The binder covers a face of the target that is greasy in the middle and charged at its edges. The greasy part comes from a helix near the target's C-terminus, the tail that follows it, and parts of nearby strands and loops. Around it lie acidic side chains, a basic one and a polar loop. The target is a type II toxin-antitoxin system toxin of the PemK/MazF family, from a candidate division KSB1 bacterium. The binder is an 81-residue minibinder. Every structure and every change in binding described here comes from a computational model; none of it was measured.

Target sequence: MKSLRIRRGEIYLAQLFEFPHEDETAVGKERPVLVVQNDEDNDNQHYPFVIVAPFSTKKLDRVYKQDVALKAGEGGLGSDSKILLGILRTILKSDLIRRLGKLNKQRLEEVNIKLFRELGFLER

Starting binder sequence: NEKLSEEELLELFRKAAEAIANGKGTREVGKEIGELVANNPKAKRAFKKFFEKNKKNPKLQGFFTRVLTALLKYILRKRRQ

This is the structural model for those sequences.
């Protein structure tokens, strides 16, 4: 039984084995991720997966419309960063190493809106 | 739901959201709505309007999260298979 209690909107350090993004070339790197999966699935001990969005600290002057830019201190992160909502991944819950923090309600709402926009449910 | 008007679809979404908010909705409600809006252009347009109007309503966030998760699981699971 795993000691982590995973909640949507929390930020974890995670082992990511694939990260094909123009800003990042490293593979198998530990990286902050945002949990975007609903808590019913997070709480389901028989469901071993979690959907996450990775963070990047590179190219912060080039934030795509689907990205969410964060300032140092937000979510327990020490540096300015952006959430890469365009490259979601399904990983094992066991790939989450430790909790770094969480988004506040306003930021999580922004994430929700941008994810729905990426899925074609907003005009802007 | 096959011949529902936009107004009837909006009411369907409201009722599903209230069921989830009251603890009566199941995982299947979110999945069914997600599949409906993914596969039916009229339902997708109706859901866009519902979400735009209600995206900040705290009562409805459980519904939106379930629909969003169902859509993401479907898309991402296909990519990993």

On the target, I113, L115, F116 and L119 lie on the helix, and F121 and L122 on the tail. I51 and L88 extend the greasy surface. E40, D41 and E109 supply negative charge, R8 supplies positive charge, and Q37 and N38 form the polar loop.

The starting binder met this surface mainly with helices 3 and 4. F47 and F51 on helix 3, with L68, L71, L72 and L76 on helix 4, covered the greasy area. R66 and K73 formed salt bridges with E40 and D41, and T69 hydrogen-bonded to N38. V37 on helix 2 rested against F121.

## P58W and L76N

The first mutant carried P58W and L76N, both on binder helix 4, and predicted affinity was lower than for the starting design. P58 had made no steady contact with the target, while L76 had sat against target I51. The model gave no reliable placement for either new side chain. One plausible reason is that polar N76 suits a greasy neighbor less well than leucine, but the two substitutions were not separated. The starting design stayed the running best.

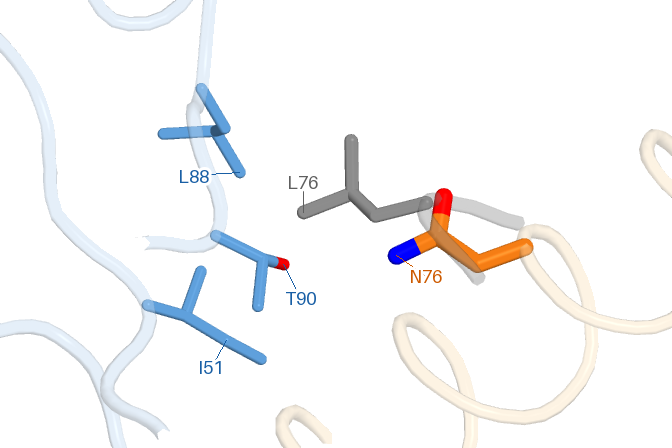
L76N beside target residues I51, L88 and T90, with the old side chain in gray, the new one in orange and the target in blue. Throughout, dashed lines are the polar contacts of just the one model drawn; only those that persist from model to model count as bonds in the text.

## T65D

This mutant changed one residue on helix 4, T65D, and the substitution is predicted to stabilize the complex. T65 had touched target R8 and N38 without pairing with any charge. D65 stayed against R8 and formed a salt bridge with it, and binder R66 gained contact with N38. A salt bridge between binder R27 and target D41 was lost. The likely benefit is the new pairing of opposite charges at R8. T65D was carried forward.

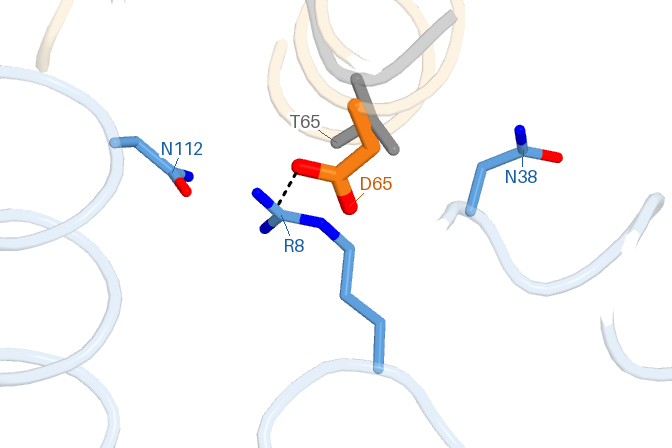
T65D beside target residues R8, N38 and N112.

## K48Y and E52Q

Two helix 3 substitutions, K48Y and E52Q, came together, and the model again favored the mutant, with higher predicted affinity than the running best. K48 had touched F121 and paired with E123. Y48 gave up that salt bridge and lay against F116, F121 and L122. E52 had touched L122 and hydrogen-bonded to the backbone of E123, whereas Q52 made no steady contact. Nearby, binder K55 and K56 both gained salt bridges with target E109. An aromatic ring plausibly suits this greasy patch, though this mutant alone cannot divide the credit. Both substitutions joined the running best.

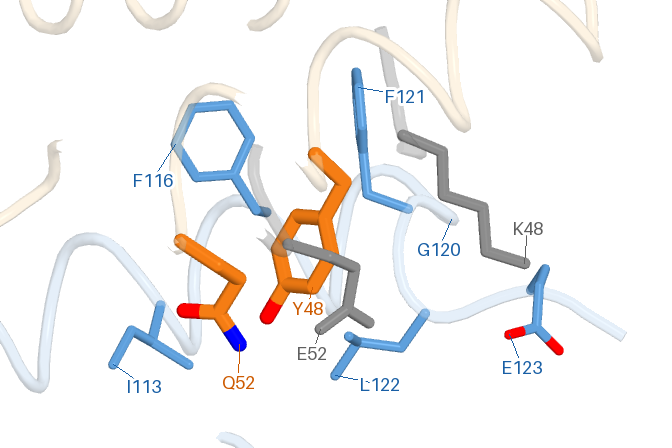
K48Y and E52Q beside target residues I113, F116, G120, F121, L122 and E123.

## V37G and L72M

V37G on helix 2 was combined with L72M on helix 4, and the pair is predicted to destabilize the complex. V37 had rested on F121, and G37, with no side chain to offer, made no steady contact. L72 had touched L88, L115 and L119. M72 kept all three and added V36 and I51, so its own contacts show no loss. Elsewhere, Y48 lost its contact with F121 and K55 its salt bridge with E109. The missing valine side chain may have contributed, but the pair leaves that open. Neither substitution was kept.

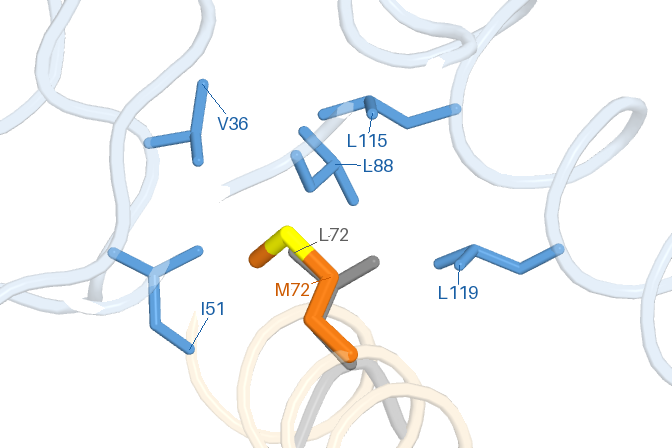
L72M beside target residues V36, I51, L88, L115 and L119.

## T69V

With T69V, on helix 4, predicted affinity was far lower than for the running best. T69 had lain against target Q37 and N38, hydrogen-bonding to both the side chain and the backbone of N38. The model could not place V69 with confidence. Valine is close to threonine in size but cannot make those side-chain hydrogen bonds, which suggests that polarity matters here. T69 remained.

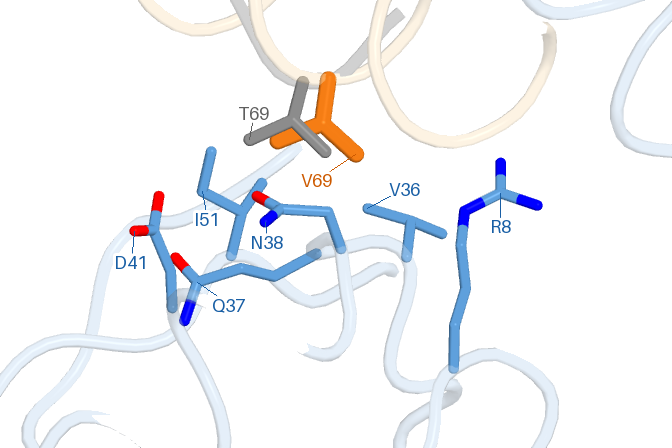
T69V beside target residues R8, V36, Q37, N38, D41 and I51.

## Y48Q

Y48Q returned to the helix 3 position changed earlier, this time alone, and it is predicted to destabilize the complex. Y48 had touched F116, F121 and L122, but Q48 kept only F121. The salt bridges from K55 and K56 to E109 also disappeared, while F51 gained contact with L122 and K55 with I113. A polar, non-aromatic side chain probably covers this greasy patch less well. Y48 stayed in the running best.

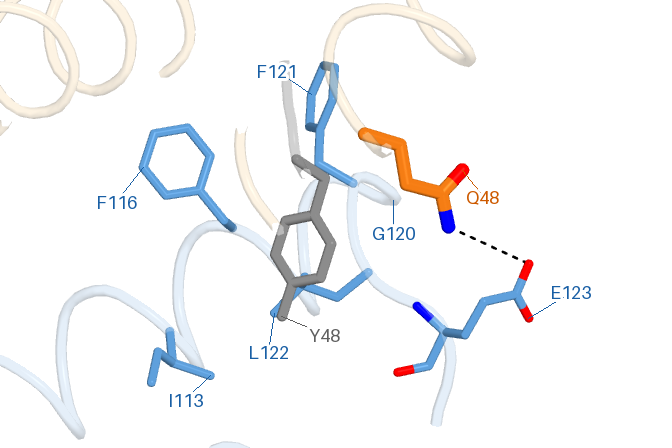
Y48Q beside target residues I113, F116, G120, F121, L122 and E123.

## Y48V

The same position was then given a greasy but smaller side chain, Y48V, and here too predicted affinity was lower. V48 touched F121 but not F116 or L122. K55 lost its salt bridge with E109, and F51 picked up contact with L122. Since valine is hydrophobic, greasiness alone does not seem to be enough; the size of the tyrosine ring probably helps as well. The running best was unchanged.

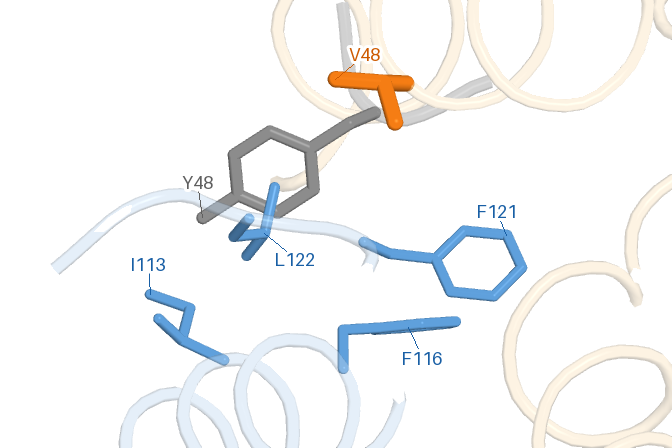
Y48V beside target residues I113, F116, F121 and L122.

## L68Y

On helix 4, L68Y is predicted to destabilize the complex strongly. L68 had been in contact with L115 and F116 on the target helix. No trustworthy position emerged for Y68, so its contacts cannot be described. The ring is bulkier than leucine and carries a polar hydroxyl, and either feature may fit poorly at this spot. L68 was retained.

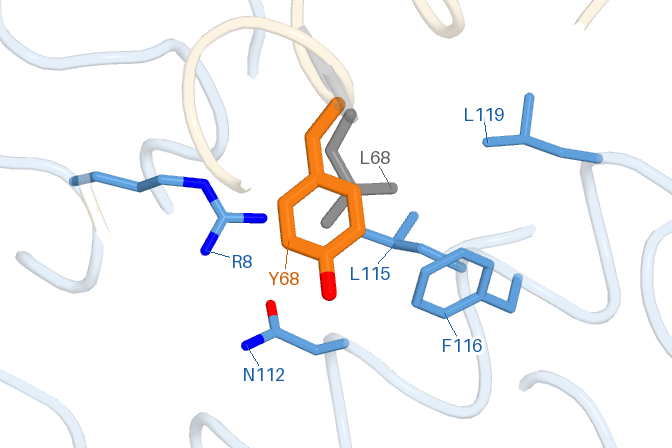
L68Y beside target residues R8, N112, L115, F116 and L119.

## R66N and T69K

This mutant joined two helix 4 substitutions, R66N and T69K, and its predicted affinity was far lower than that of the running best. R66 had touched N38 and paired with E40, while T69 had made its contacts with Q37 and its hydrogen bonds to N38. Neither replacement could be placed reliably. Asparagine has no charge with which to pair with E40, a likely cost, but the mutant does not show how much of the loss belongs to each position. Both original residues were kept.

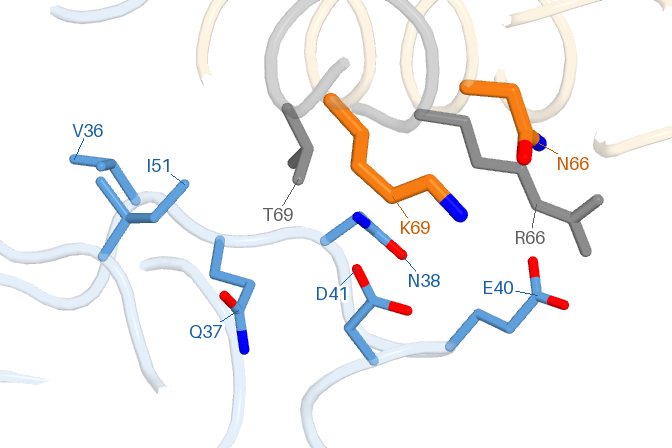
T69K and R66N beside target residues V36, Q37, N38, E40, D41 and I51.

## L68V and L72R

L68V and L72R altered two greasy contact positions on helix 4 at once, and the model predicted a large loss of affinity. L68 had touched L115 and F116, and L72 had touched L88, L115 and L119. The new side chains had no dependable placement. Putting the charge of arginine among leucines is a plausible problem, but L68V was changed too, so the cause is unresolved. Neither substitution was carried forward.

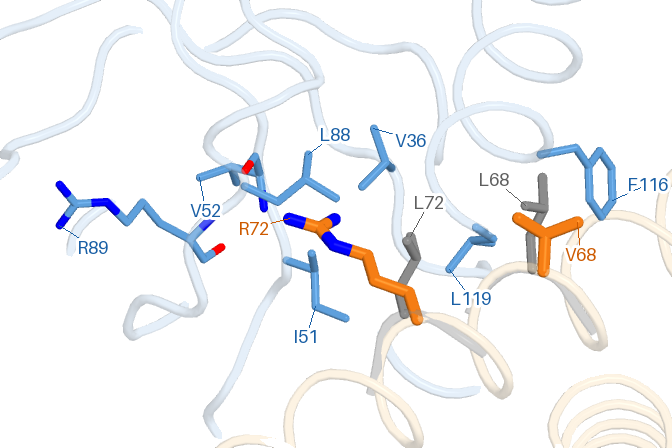
L72R and L68V, laid onto the earlier design's pose, beside target residues V36, I51, V52, L88, R89, F116 and L119.

## L68N and K73I

Helix 4 was changed at two places again, with L68N and K73I, and this pair too is predicted to destabilize the complex strongly. L68 had met L115 and F116; K73 had paired with D41 and rested on Y47. The model offered no confident view of the replacements. Between them, the substitutions put a polar group where a greasy one had been and removed a positive charge facing D41, and either could have hurt. The running best stood.

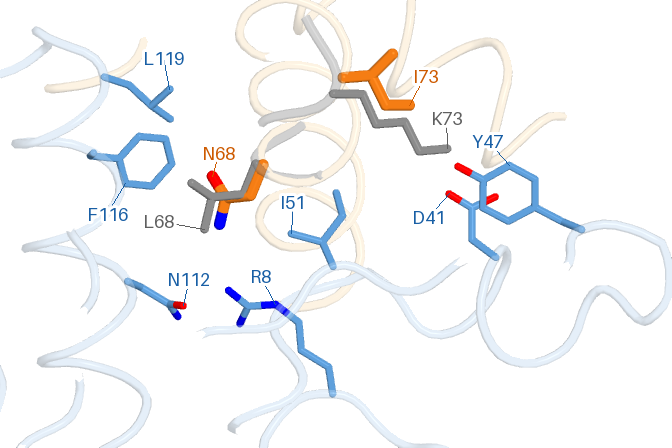
L68N and K73I, laid onto the earlier design's pose, beside target residues R8, D41, Y47, I51, N112, F116 and L119.

## K56E

K56E reversed a charge in the loop between helices 3 and 4, and predicted affinity was about the same. K56 had touched E109 and formed a salt bridge with it, whereas E56 placed a second negative charge close by. That would normally be unfavorable, so the contacts do not explain the near-neutral result. Binder K55 still paired with E109, which may have softened the effect. K56 was kept.

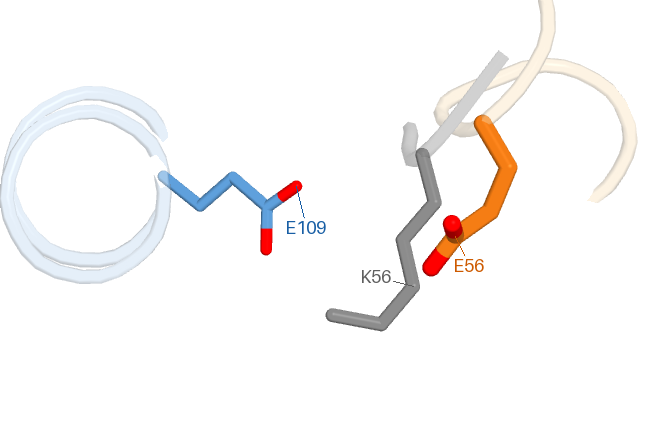
K56E beside target residue E109.

## K44R

On helix 3, the substitution K44R kept the positive charge, yet predicted affinity was far lower. K44 and R44 both lay against F121. Other contacts were even added: R66 hydrogen-bonded to N38 and paired with D41, and L72 reached I51. Nothing in these contacts accounts for so large a loss, and the cause remains unknown. The lysine stayed.

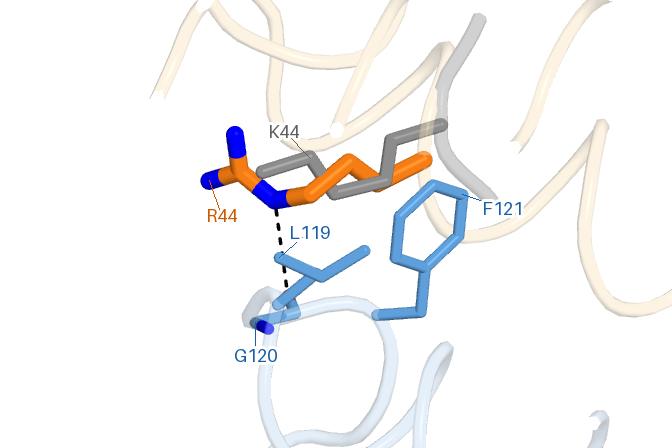
K44R beside target residues L119, G120 and F121.

## R66E

R66E, on helix 4, is predicted to destabilize the complex. R66 had touched N38 and formed a salt bridge with E40. E66 still touched N38 and gained a hydrogen bond to it, but its negative charge now sat near that of E40. T69 lost a hydrogen bond to N38, while R27 regained its salt bridge with D41. Repulsion between like charges is the simplest explanation. R66 remained in the running best.

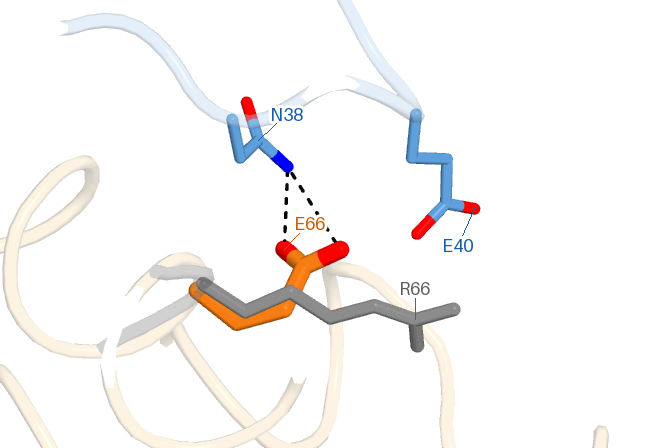
R66E beside target residues N38 and E40.

## T69D

Another polar side chain was tried at position 69 with T69D, and the model predicted a large drop in affinity. D69 kept a hydrogen bond to the backbone of N38 and still touched that residue, but it lost the bond to the N38 side chain and the contact with Q37. It also came close to D41, which carries the same charge. F47 and Y48 both lost contact with F121, despite new polar contacts from T26, R27 and R66. The added negative charge is a likely cause. T69 was retained.

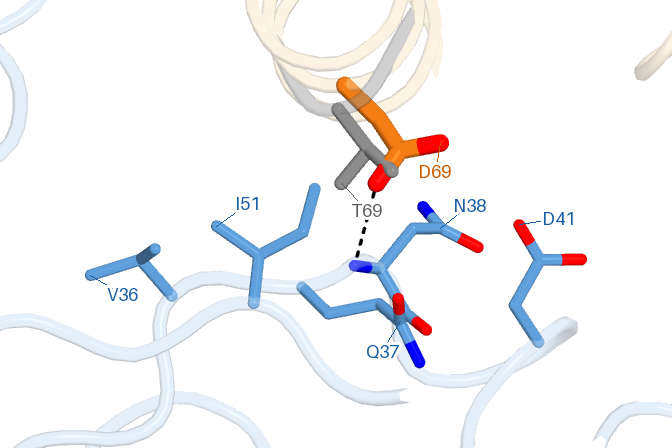
T69D beside target residues V36, Q37, N38, D41 and I51.

## V37Y and D65F

V37Y on helix 2 and D65F on helix 4 were combined, and predicted affinity was far lower than for the running best. V37 had rested on F121, and D65 had paired with R8 while touching N38. Neither aromatic replacement could be placed with confidence. Phenylalanine cannot form a salt bridge with R8, which may explain part of the loss, but the share due to V37Y is unknown. Both positions kept their residues.

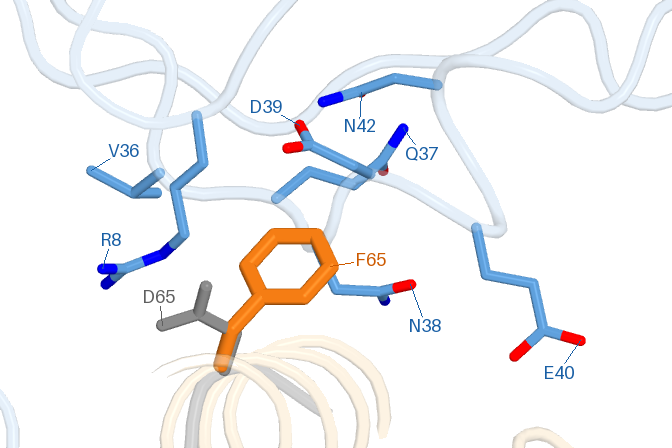
D65F, laid onto the earlier design's pose, beside target residues R8, V36, Q37, N38, D39, E40 and N42.

## L68I

L68I made a small change of shape on helix 4, and it is predicted to stabilize the complex relative to the running best. L68 had touched L115 and F116; I68 kept F116 and exchanged L115 for N112. L72 also gained contact with I51. Isoleucine is as greasy as leucine but branches differently, and that shape may fit better here. L68I joined the running best.

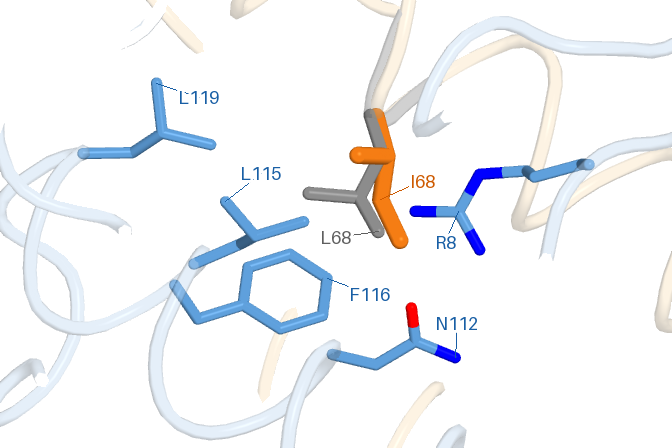
L68I beside target residues R8, N112, L115, F116 and L119.

## I68L and L76S

The next mutant put leucine back with I68L and added L76S, also on helix 4; the model predicted far lower affinity. L68 returned to L115 and F116, and S76 lost the contacts L76 had made with I51 and L88. L72 also lost V36 and I51. The return to leucine undoes a predicted gain, and the small, polar serine probably added to the loss, though L76S was not tested alone. Neither substitution was kept.

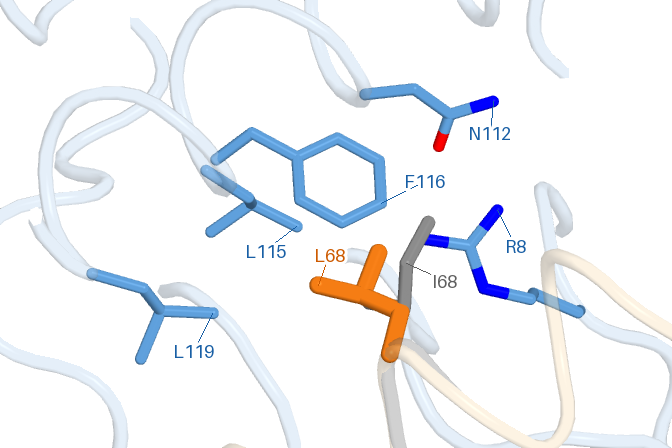
I68L beside target residues R8, N112, L115, F116 and L119.

## K73A

K73A shortened a charged side chain on helix 4, and predicted affinity was lower. K73 had paired with D41 and rested on Y47, while A73 made only slight contact with I51. R66 formed a salt bridge with D41, but this did not restore the predicted affinity. Losing both the charge and the reach of lysine is the likely reason. K73 stayed.

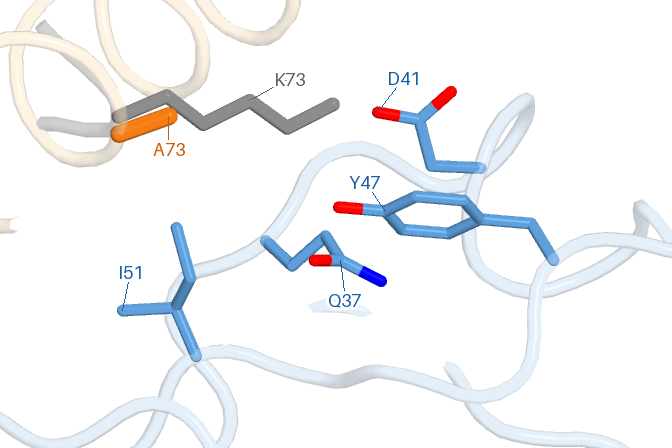
K73A beside target residues Q37, D41, Y47 and I51.

## The best design

The overall best was the L68I mutant, which carries T65D, K48Y, E52Q and L68I. Its predicted affinity is far higher than that of the starting design, and its modelled interface is confident.

Final binder sequence: NEKLSEEELLELFRKAAEAIANGKGTREVGKEIGELVANNPKAKRAFYKFFQKNKKNPKLQGFFDRVITALLKYILRKRRQ

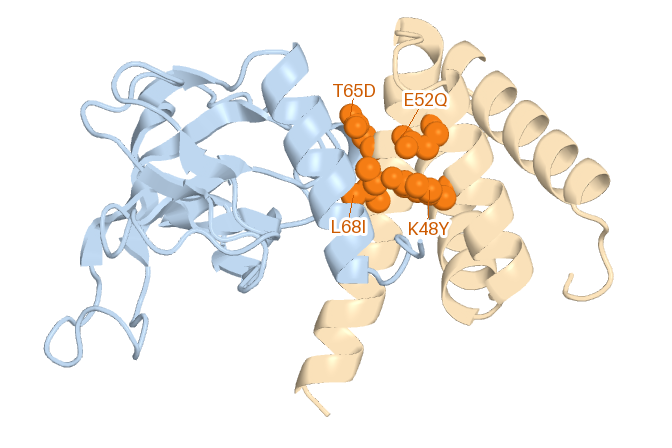
The whole final complex, with the target in pale blue, the binder in pale orange and the side chains that differ from the start as orange spheres.

## What this target wants from a binder

The predictions favor a greasy center on the binder, ringed by charges that oppose those of the target. At position 68, facing N112 and F116, they favor isoleucine over leucine. Tyrosine was much worse there; valine and asparagine were tested only alongside other changes. Leucines at 72 and 76 suit the surface around I51 and L88, and polar or charged replacements there appeared only in losing pairs. F47, F51 and L71 also cover the greasy surface in the final model, but were never varied.

Position 48 favors a large aromatic side chain against F116 and F121, since tyrosine was predicted to beat both glutamine and valine. The effect of E52Q was never isolated. V37 touches F121, but its replacements were tested only in pairs, so its importance is less certain.

Charge should be matched residue by residue. An acid at 65 suits R8, while basic residues at 66 and 73 suit E40 and D41. T69 looks especially demanding: it needs to be small, polar and uncharged to meet Q37 and N38, and both valine and aspartate were much worse. Lysine is favored at 44, for reasons the contacts do not reveal. Position 56 seems more tolerant, as reversing its charge hardly changed the prediction.

The main things to avoid are negative charge near E40 and D41, polar groups in the greasy center, and the assumption that similar side chains are interchangeable.